User: The target is small ribosomal subunit protein uS8 from a Candidatus Liptonbacteria bacterium.

Target sequence: MYYDLLPKIKNAVLARKASLIVPFSRMNFEVAKVLVKGKYLRDVQKKVINRHNFLEIKIAYLDNQPFLTNFKIFSKPSRHIYVNYRELRSVRNGYGLAILSTPKGILDNREAKKNKVGGEYLFEVW

Starting nanobody, numbered sequentially: QVQLQESGGGLVQAGGSLRLSCAASGNISTLRYIGWYRQAPGKEREFVAAISRPGVLFYADSVKGRFTISRDNAKNTVYLQMNSLKPEDTAVYYCASVLEGYWGQGTQVTVSS

Computed backbone of the complex, before any changes:
């Protein structure tokens, strides 16, 4: 789940790692792909190791500075926050990104608004 | 693994109604969203309506007020009630859970003027 994934990414960033490997989940894969599109991650690939599925996540840096610096989690297993697409606002004046689970897939706030679809507000990154 | 099968499509005159059903061969209560998508000839597939796991309803603006989605967990079935149908609603309608990657085969809805 993303609430376990995001801390692992932040720890890898703080350790200045080029990549990390985590157990596969389709949710985490879709989340990572949106973060790649948003340029917070460099790449994500599904890997099979000893008949188990993993994700290899490559961290994005420019001049040794990470693109992903922090996150804030909004929806957890015990609390789910749903929003209408009309309620979506820019994150940190456009310098951040919100990630939603929607009927059209895992989308960032800009794509969700463009596609006129709301959903579960998962987390923000910046 | 969940398999989805649509039924209830057909030919109907503008202003009429149809009810689509989606029978699932698996527990739909675990799906984050289950809903309806449609594709007219030569057009991209578009979102119509969905219901989330806790029951929050989502509708495309083009169908809001005319279409109603509902779910019967006991029957493992999702319904789309389509009222005040327009020729623009003509499409193949798919039941799907996009986040999990499950899609039905589709059912044709044709609305004549």
């Amino acid at each position: 789940m993303y609430y376990d994934l995001l801390p692992k990414i932040k720890n890898a960033v703080l350790a200045r790692k080029a990549s990390l490997i985590v157990p596969f989940s389709r949710m985490n894969f879709e989340v990572a792909k949106v973060l790649v599109k948003g340029k917070y991650l460099r790449d994500v690939q599904k890997k099979v190791i000893n008949r188990h599925n993993f994700l290899e996540i490559k961290i994005a840096y420019l001049d040794n500075q990470p693109f992903l610096t922090n996150f804030k989690i909004f929806s957890k297993p015990s609390r789910h926050i749903y929003v209408n697409y009309r309620e979506l606002r820019s994150v940190r004046n456009g310098y951040g990104l919100a990630i939603l689970s929607t009927p059209k897939g895992i989308l960032d706030n800009r794509e969700a608004k463009k596609n006129k679809v709301g959903g579960e507000y998962l987390f923000e990154v910046w | 693994q969940v398999q989805l099968q649509e039924s209830g499509g057909g030919l109907v005159q503008a202003g009429g109604s149809l009810r689509l059903s989606c029978a699932a061969s698996g527990n739909i209560s675990t799906l984050r969203y289950i809903g309806w998508y449609r594709q007219a000839p030569g057009k991209e597939r578009e979102f119509v309506a969905a219901i989330s796991r806790p029951g929050v309803l989502f509708y495309a603006d083009s169908v809001k007020g005319r279409f109603t989605i509902s779910r019967d967990n006991a029957k493992n079935t999702v319904y789309l009630q389509m009222n005040s149908l327009k020729p623009e609603d003509t499409a193949v309608y798919y039941c799907a859970s996009v986040l999990e990657g499950y899609w039905g085969q589709g059912t044709q809805v044709t609305v004549s003027s």

Model: Every structure and binding effect here is computed, not measured.

User: Binder residues P54 and V56, in CDR2, both rest on target Y82. Is P54G/V56P predicted to make the nanobody stick better?

Model: No, predicted binding stays roughly where it was, so the starting design remains the baseline. P56 keeps the Y82 contact and G54 adds a backbone hydrogen bond to it, perhaps offsetting the packing that binder Y33 loses there.

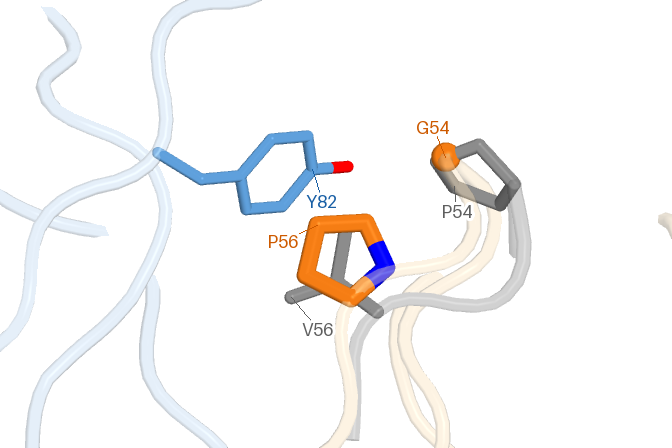
P54G/V56P beside target Y82, with old side chains gray, new ones orange and target residues blue. These views use one predicted model apiece and draw its polar contacts as dashes; the text counts only contacts that most of the models share.

User: Claim: P54G alone, replacing just that proline on target Y82, beats the baseline in the predictions. Agree or disagree?

Model: Disagree; predicted binding is far worse, with no reliable pose. Glycine may loosen the loop in a way that P56 counters in the double mutant.

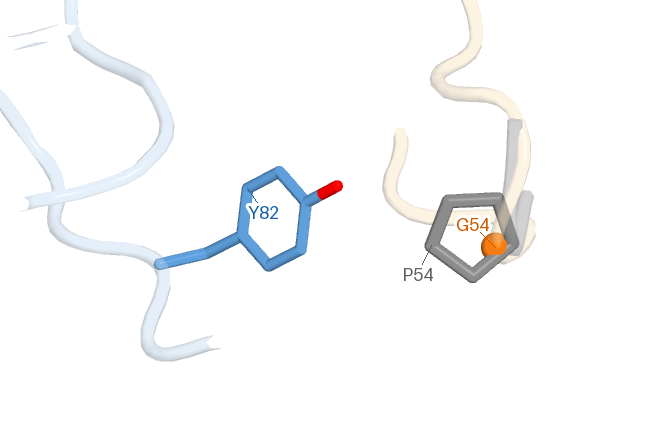
P54G beside target Y82.

User: Binder Y33 touches target Y82 and S101 through P103, hydrogen-bonding to S101 and the S101 and E120 backbones. Binder S52 touches Y82. Is predicted binding weaker or stronger with Y33F/S52Y?

Model: Much weaker, by prediction, and the nanobody's placement is uncertain. Losing the Y33 hydroxyl or crowding position 52 could each be responsible.

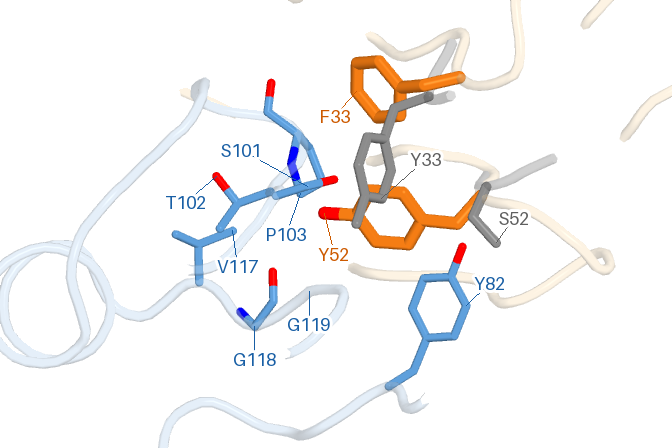
Y33F/S52Y overlaid near target Y82, S101 and P103.

User: Binder V56 meets target Y82, while F58 covers target Y82, P103, G118 and G119. Does V56I/F58P improve computed binding?

Model: No, it is predicted to make binding far worse. No convincing complex emerges, possibly because proline removes a broad aromatic contact and distorts the strand.

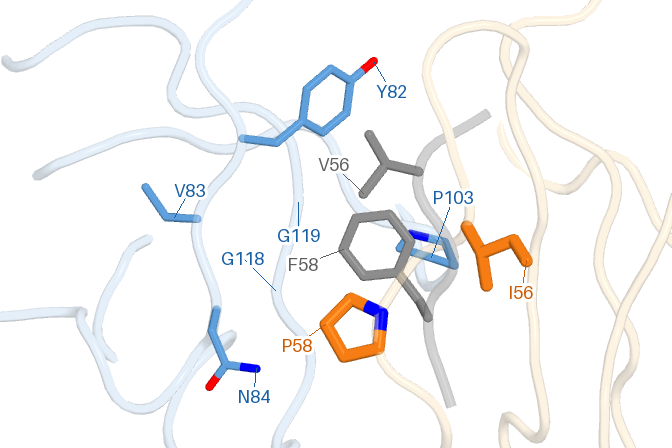
V56I/F58P overlaid near target Y82, P103 and G118.

User: Binder A50 sits against target P103, and CDR3's L99 against target G105 and I106. Claim: A50N/L99F is modelled as a better binder.

Model: Disagree; much worse binding is expected. The pose is unresolved, though either larger side chain might overfill its space.

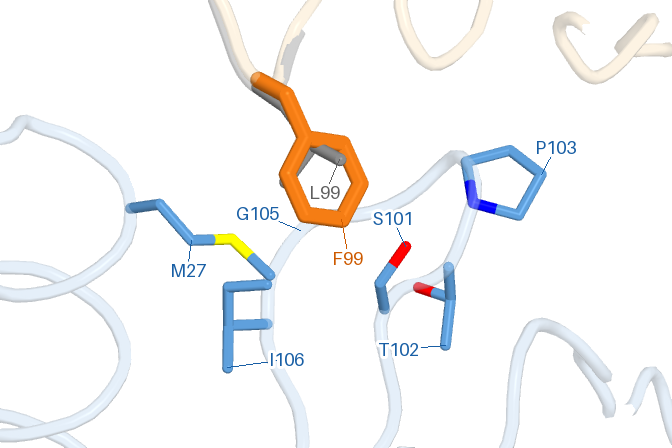
L99F overlaid near target M27, G105 and I106.

User: Would S52D/V56G, changing two neighbors of target Y82, have weaker or stronger computed binding?

Model: Far weaker, by prediction, with no dependable pose. Aspartate may be costly to bury beside the ring, and glycine gives up side-chain packing.

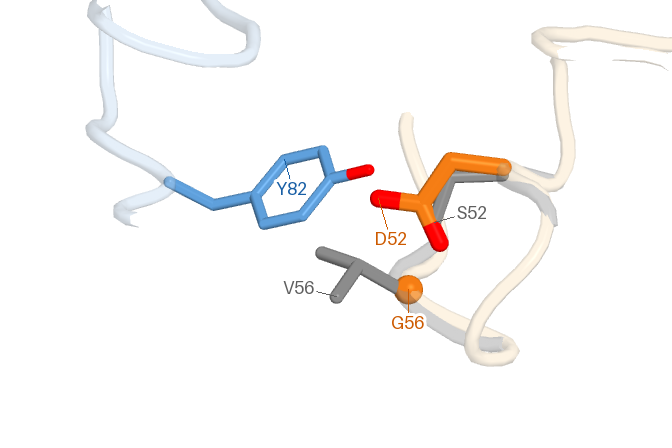
S52D/V56G overlaid near target Y82.

User: In CDR1, R32 forms a salt bridge with target E120, while binder F58 lies across the target's P103 patch. Does R32G/F58G help?

Model: No, computed binding falls sharply and the nanobody finds no clear position. Stripping both side chains probably removes too much contact surface.

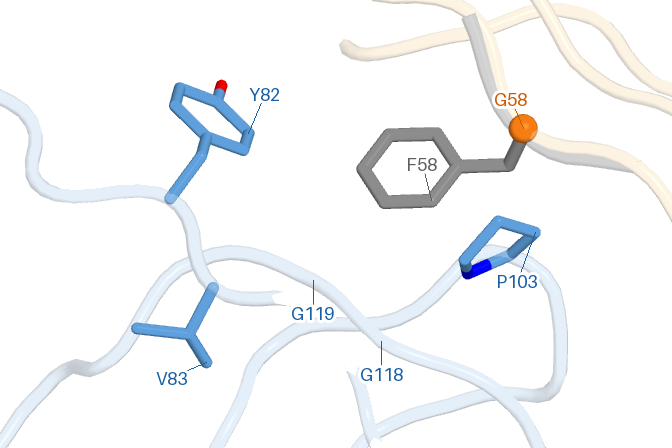
F58G overlaid near target Y82, P103 and G119.

User: Claim: R32Y/Y33L, replacing the bridge to target E120 and the hydrogen bonds around target S101, is predicted to bind better.

Model: Disagree; it is modelled as far worse, without a trustworthy pose. Leucine cannot make tyrosine's hydrogen bonds, a plausible cause, though this pair does not separate the mutations.

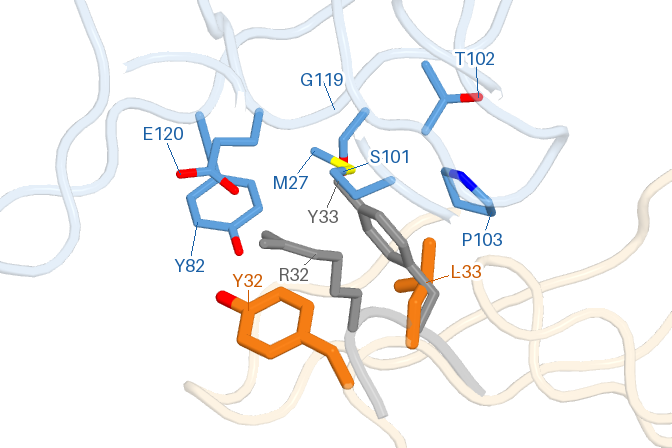
R32Y/Y33L overlaid near target M27, S101 and E120.

User: Is F58M, exchanging the ring on target Y82, P103, G118 and G119, expected to be weaker or stronger?

Model: Much weaker, according to the prediction. M58 reaches all but G118, and binder K64 no longer sits near the like-charged target R86. These modest shifts hardly explain the drop, though a flat ring may fit the glycine backbones better than a flexible chain.

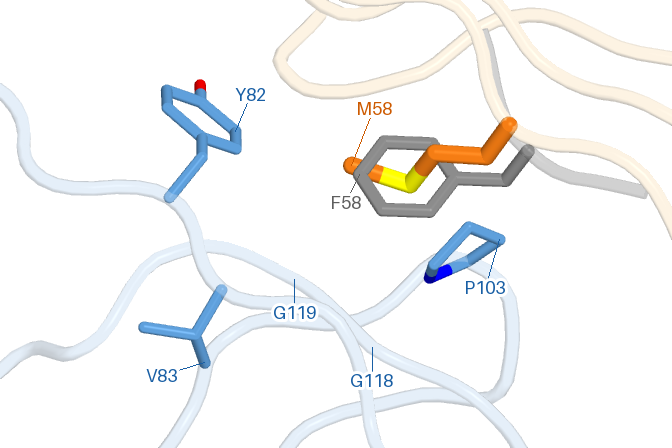
F58M beside target Y82, P103, G118 and G119.

User: Binder S52 lies against target Y82. Is S52R expected to make the nanobody stick better?

Model: No, predicted binding is far worse. No pose is credible, and arginine may simply be too long here.

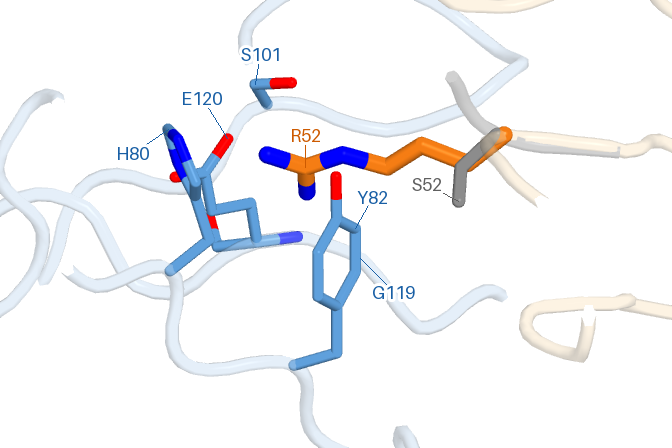
S52R overlaid near target H80, Y82 and E120.

User: Claim: Y33N, at the residue hydrogen-bonded to target S101 and E120, is predicted to improve on the baseline.

Model: Disagree; expected binding drops steeply and the placement becomes uncertain. Asparagine is polar, but probably too short to reach those partners or replace the ring's packing.

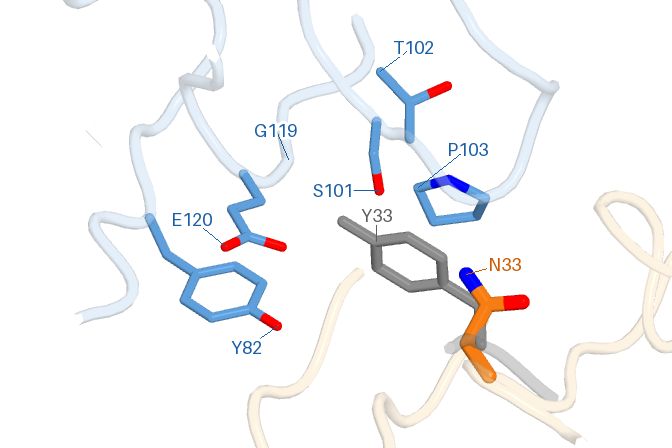
Y33N overlaid near target S101, P103 and E120.

User: Binder A50 touches target P103. Is A50L modelled as weaker or stronger?

Model: Far weaker in the prediction, with no settled pose. The space against P103 may hold little more than a methyl group.

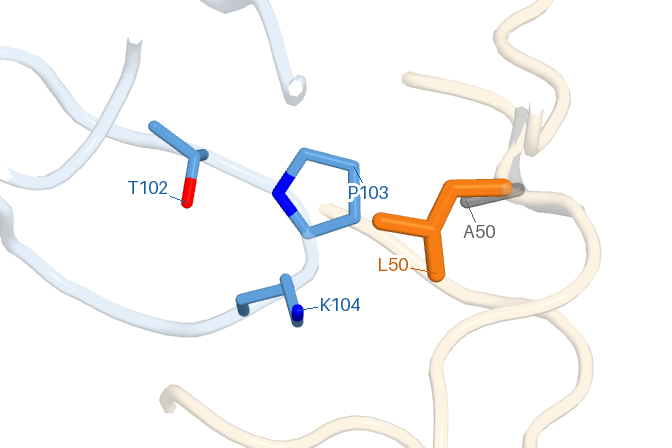
A50L overlaid near target T102, P103 and K104.

User: Does S52N, again at the serine beside target Y82, improve predicted binding?

Model: No, modelled binding is much worse and no reliable complex forms. Every replacement tried here is larger than serine, suggesting that room is limited whatever the charge.

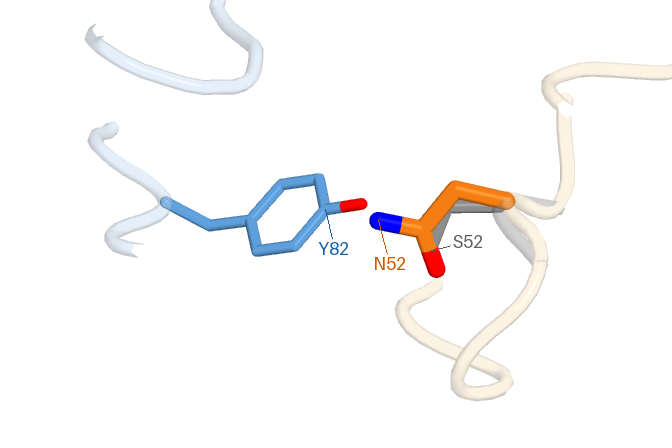
S52N overlaid near target Y82.

User: Binder R32 pairs with target E120, and P54 rests on target Y82. Claim: R32Y/P54G is modelled as a better binder.

Model: Agree, it is predicted to bind better and becomes the baseline. Y32 lies against target M1, M27 and S101. The G54 backbone and binder S52 hydrogen-bond to Y82, which binder Y33 stops touching, and binder R53 takes over the E120 salt bridge. Since P54G alone fares badly, Y32 makes the difference in this setting, plausibly by adding nonpolar contact while R53 preserves the charge pair.

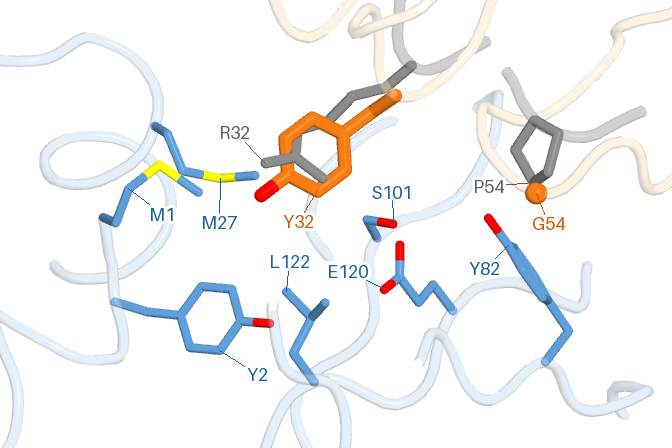
R32Y/P54G beside target M1, M27, Y82 and S101.

User: Binder Y33 still bonds to target S101 and E120, and F58 covers target P103, G118 and G119. Would Y33D/F58K weaken or strengthen predicted binding?

Model: It is expected to be much weaker, with no clear binding mode. Both mutations put a charge where a ring was packed, probably sacrificing contact and making water harder to shed.

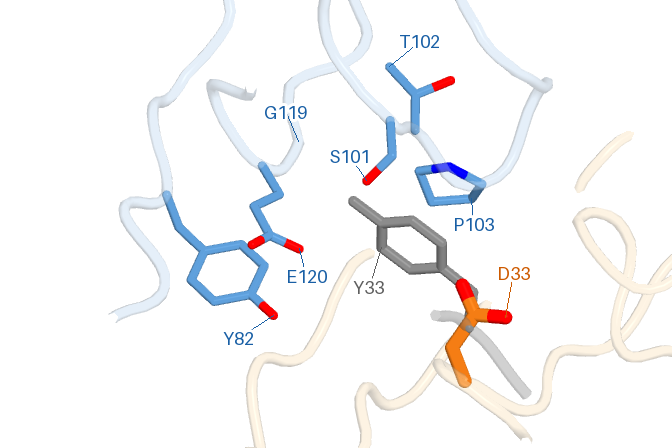
Y33D overlaid near target S101, P103 and E120.

User: Binder Y32 contacts target M1, M27 and S101, while binder G101 just grazes target R26. Does Y32E/G101D help?

Model: No, computed binding is far worse and the pose is indeterminate. Glutamate likely suits the methionines poorly, whatever attraction aspartate might have for R26.

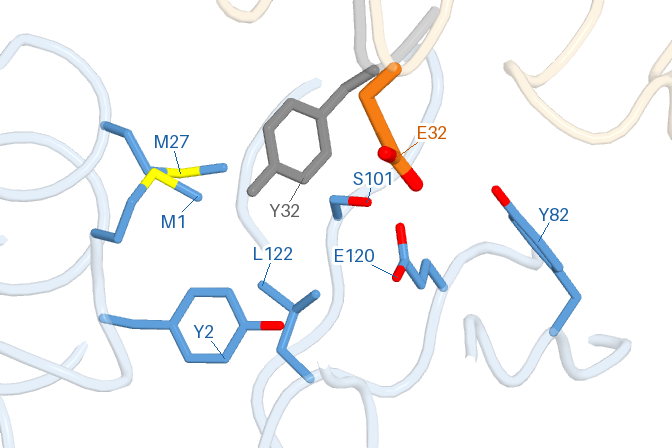
Y32E overlaid near target M1, M27 and S101.

User: Binder L99 touches target G105 and I106 and makes a backbone hydrogen bond to target R26, which binder G101 brushes. Claim: L99Y/G101Y is expected to bind better.

Model: Disagree; it is predicted to bind worse. Y99 contacts target M27, T102, G105 and I106, hydrogen-bonding to the last three backbones and to target S101, while Y101 leans on R26. However, binder Y33 loses a hydrogen bond to S101, and the bond to R26 goes. The added contacts may come at the expense of better ones.

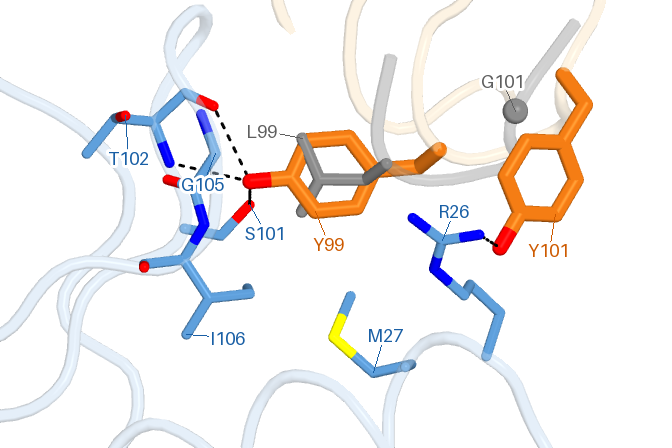
L99Y/G101Y beside target R26, M27, S101 and I106.

User: Binder V56 rests on target Y82. Is V56P modelled as weaker or stronger than the baseline?

Model: Stronger, the prediction says, so it is carried forward. P56 stays on Y82, binder Y37 gains packing against target P103, and binder D61 regains the starting design's salt bridge to target R86, although S52 loses its hydrogen bond to Y82. Proline may steady the loop near G54, consistent with P54G/V56P outperforming P54G.

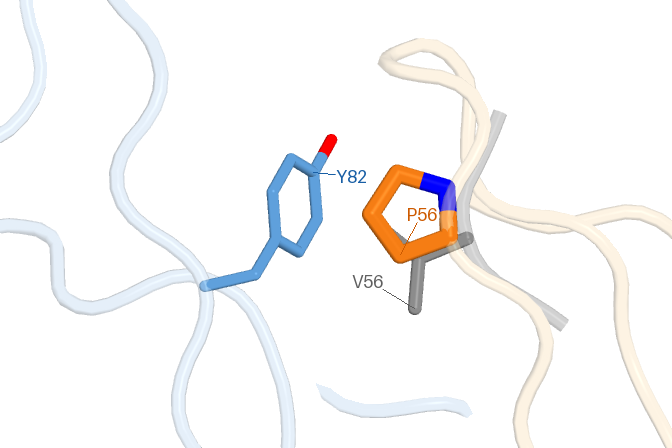
V56P beside target Y82.

User: Binder P56 sits on target Y82, and V98 only skims target R26, P103 and G105. Does P56M/V98Y improve computed binding?

Model: No, it makes predicted binding worse. M56 keeps the Y82 contact, Y98 reaches target K104 and G105, and binder S52 recovers its hydrogen bond, but the Y37 packing and D61 bridge disappear. That reversal suggests losing proline matters, though V98Y may contribute.

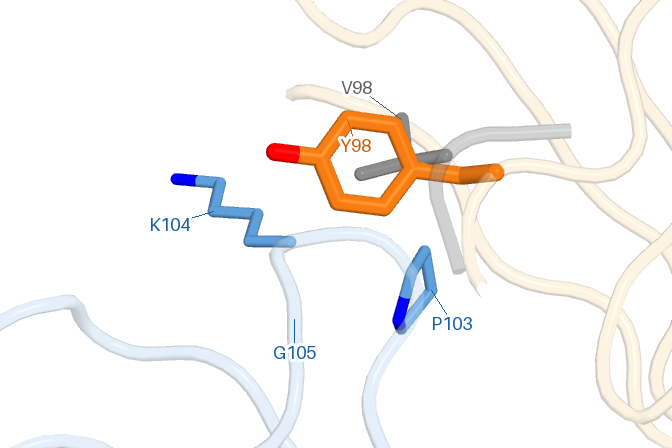
V98Y beside target P103, K104 and G105.

User: Which design comes out best, and what does this target want from a binder?

Model: R32Y/P54G/V56P, which has a confidently modelled interface and is predicted to bind far better than the start.

Final sequence: QVQLQESGGGLVQAGGSLRLSCAASGNISTLYYIGWYRQAPGKEREFVAAISRGGPLFYADSVKGRFTISRDNAKNTVYLQMNSLKPEDTAVYYCASVLEGYWGQGTQVTVSS

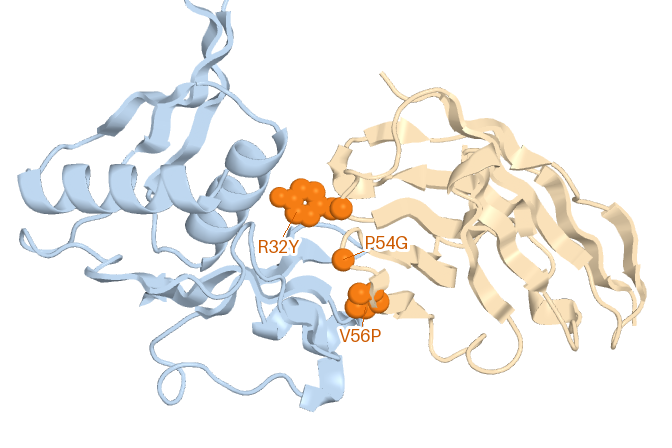
The final complex, target pale blue and binder pale orange, with side chains changed from the start as orange spheres.

The predictions favor aromatic rings around the target's S101 to K104 stretch. Binder Y33 supplies packing and hydrogen bonds, F58 spans target Y82, P103, G118 and G119, and framework Y37 and F47, never varied, also meet P103. Binder positions 50 and 52 do best staying small, as alanine and serine.

They also favor binder Y32 against target M27, with G54 and P56 beside target Y82. These work in combination, since G54 alone is strongly disfavored. Binder R53 and D61 pair with target E120 and R86, and L99 covers target G105 and I106.

The predictions argue against replacing the rings at binder positions 33 and 58, enlarging 50 or 52, or putting charges at packed sites. Mutants carrying extra CDR3 aromatics also fare worse, even when they make new contacts, though none tests such a mutation alone.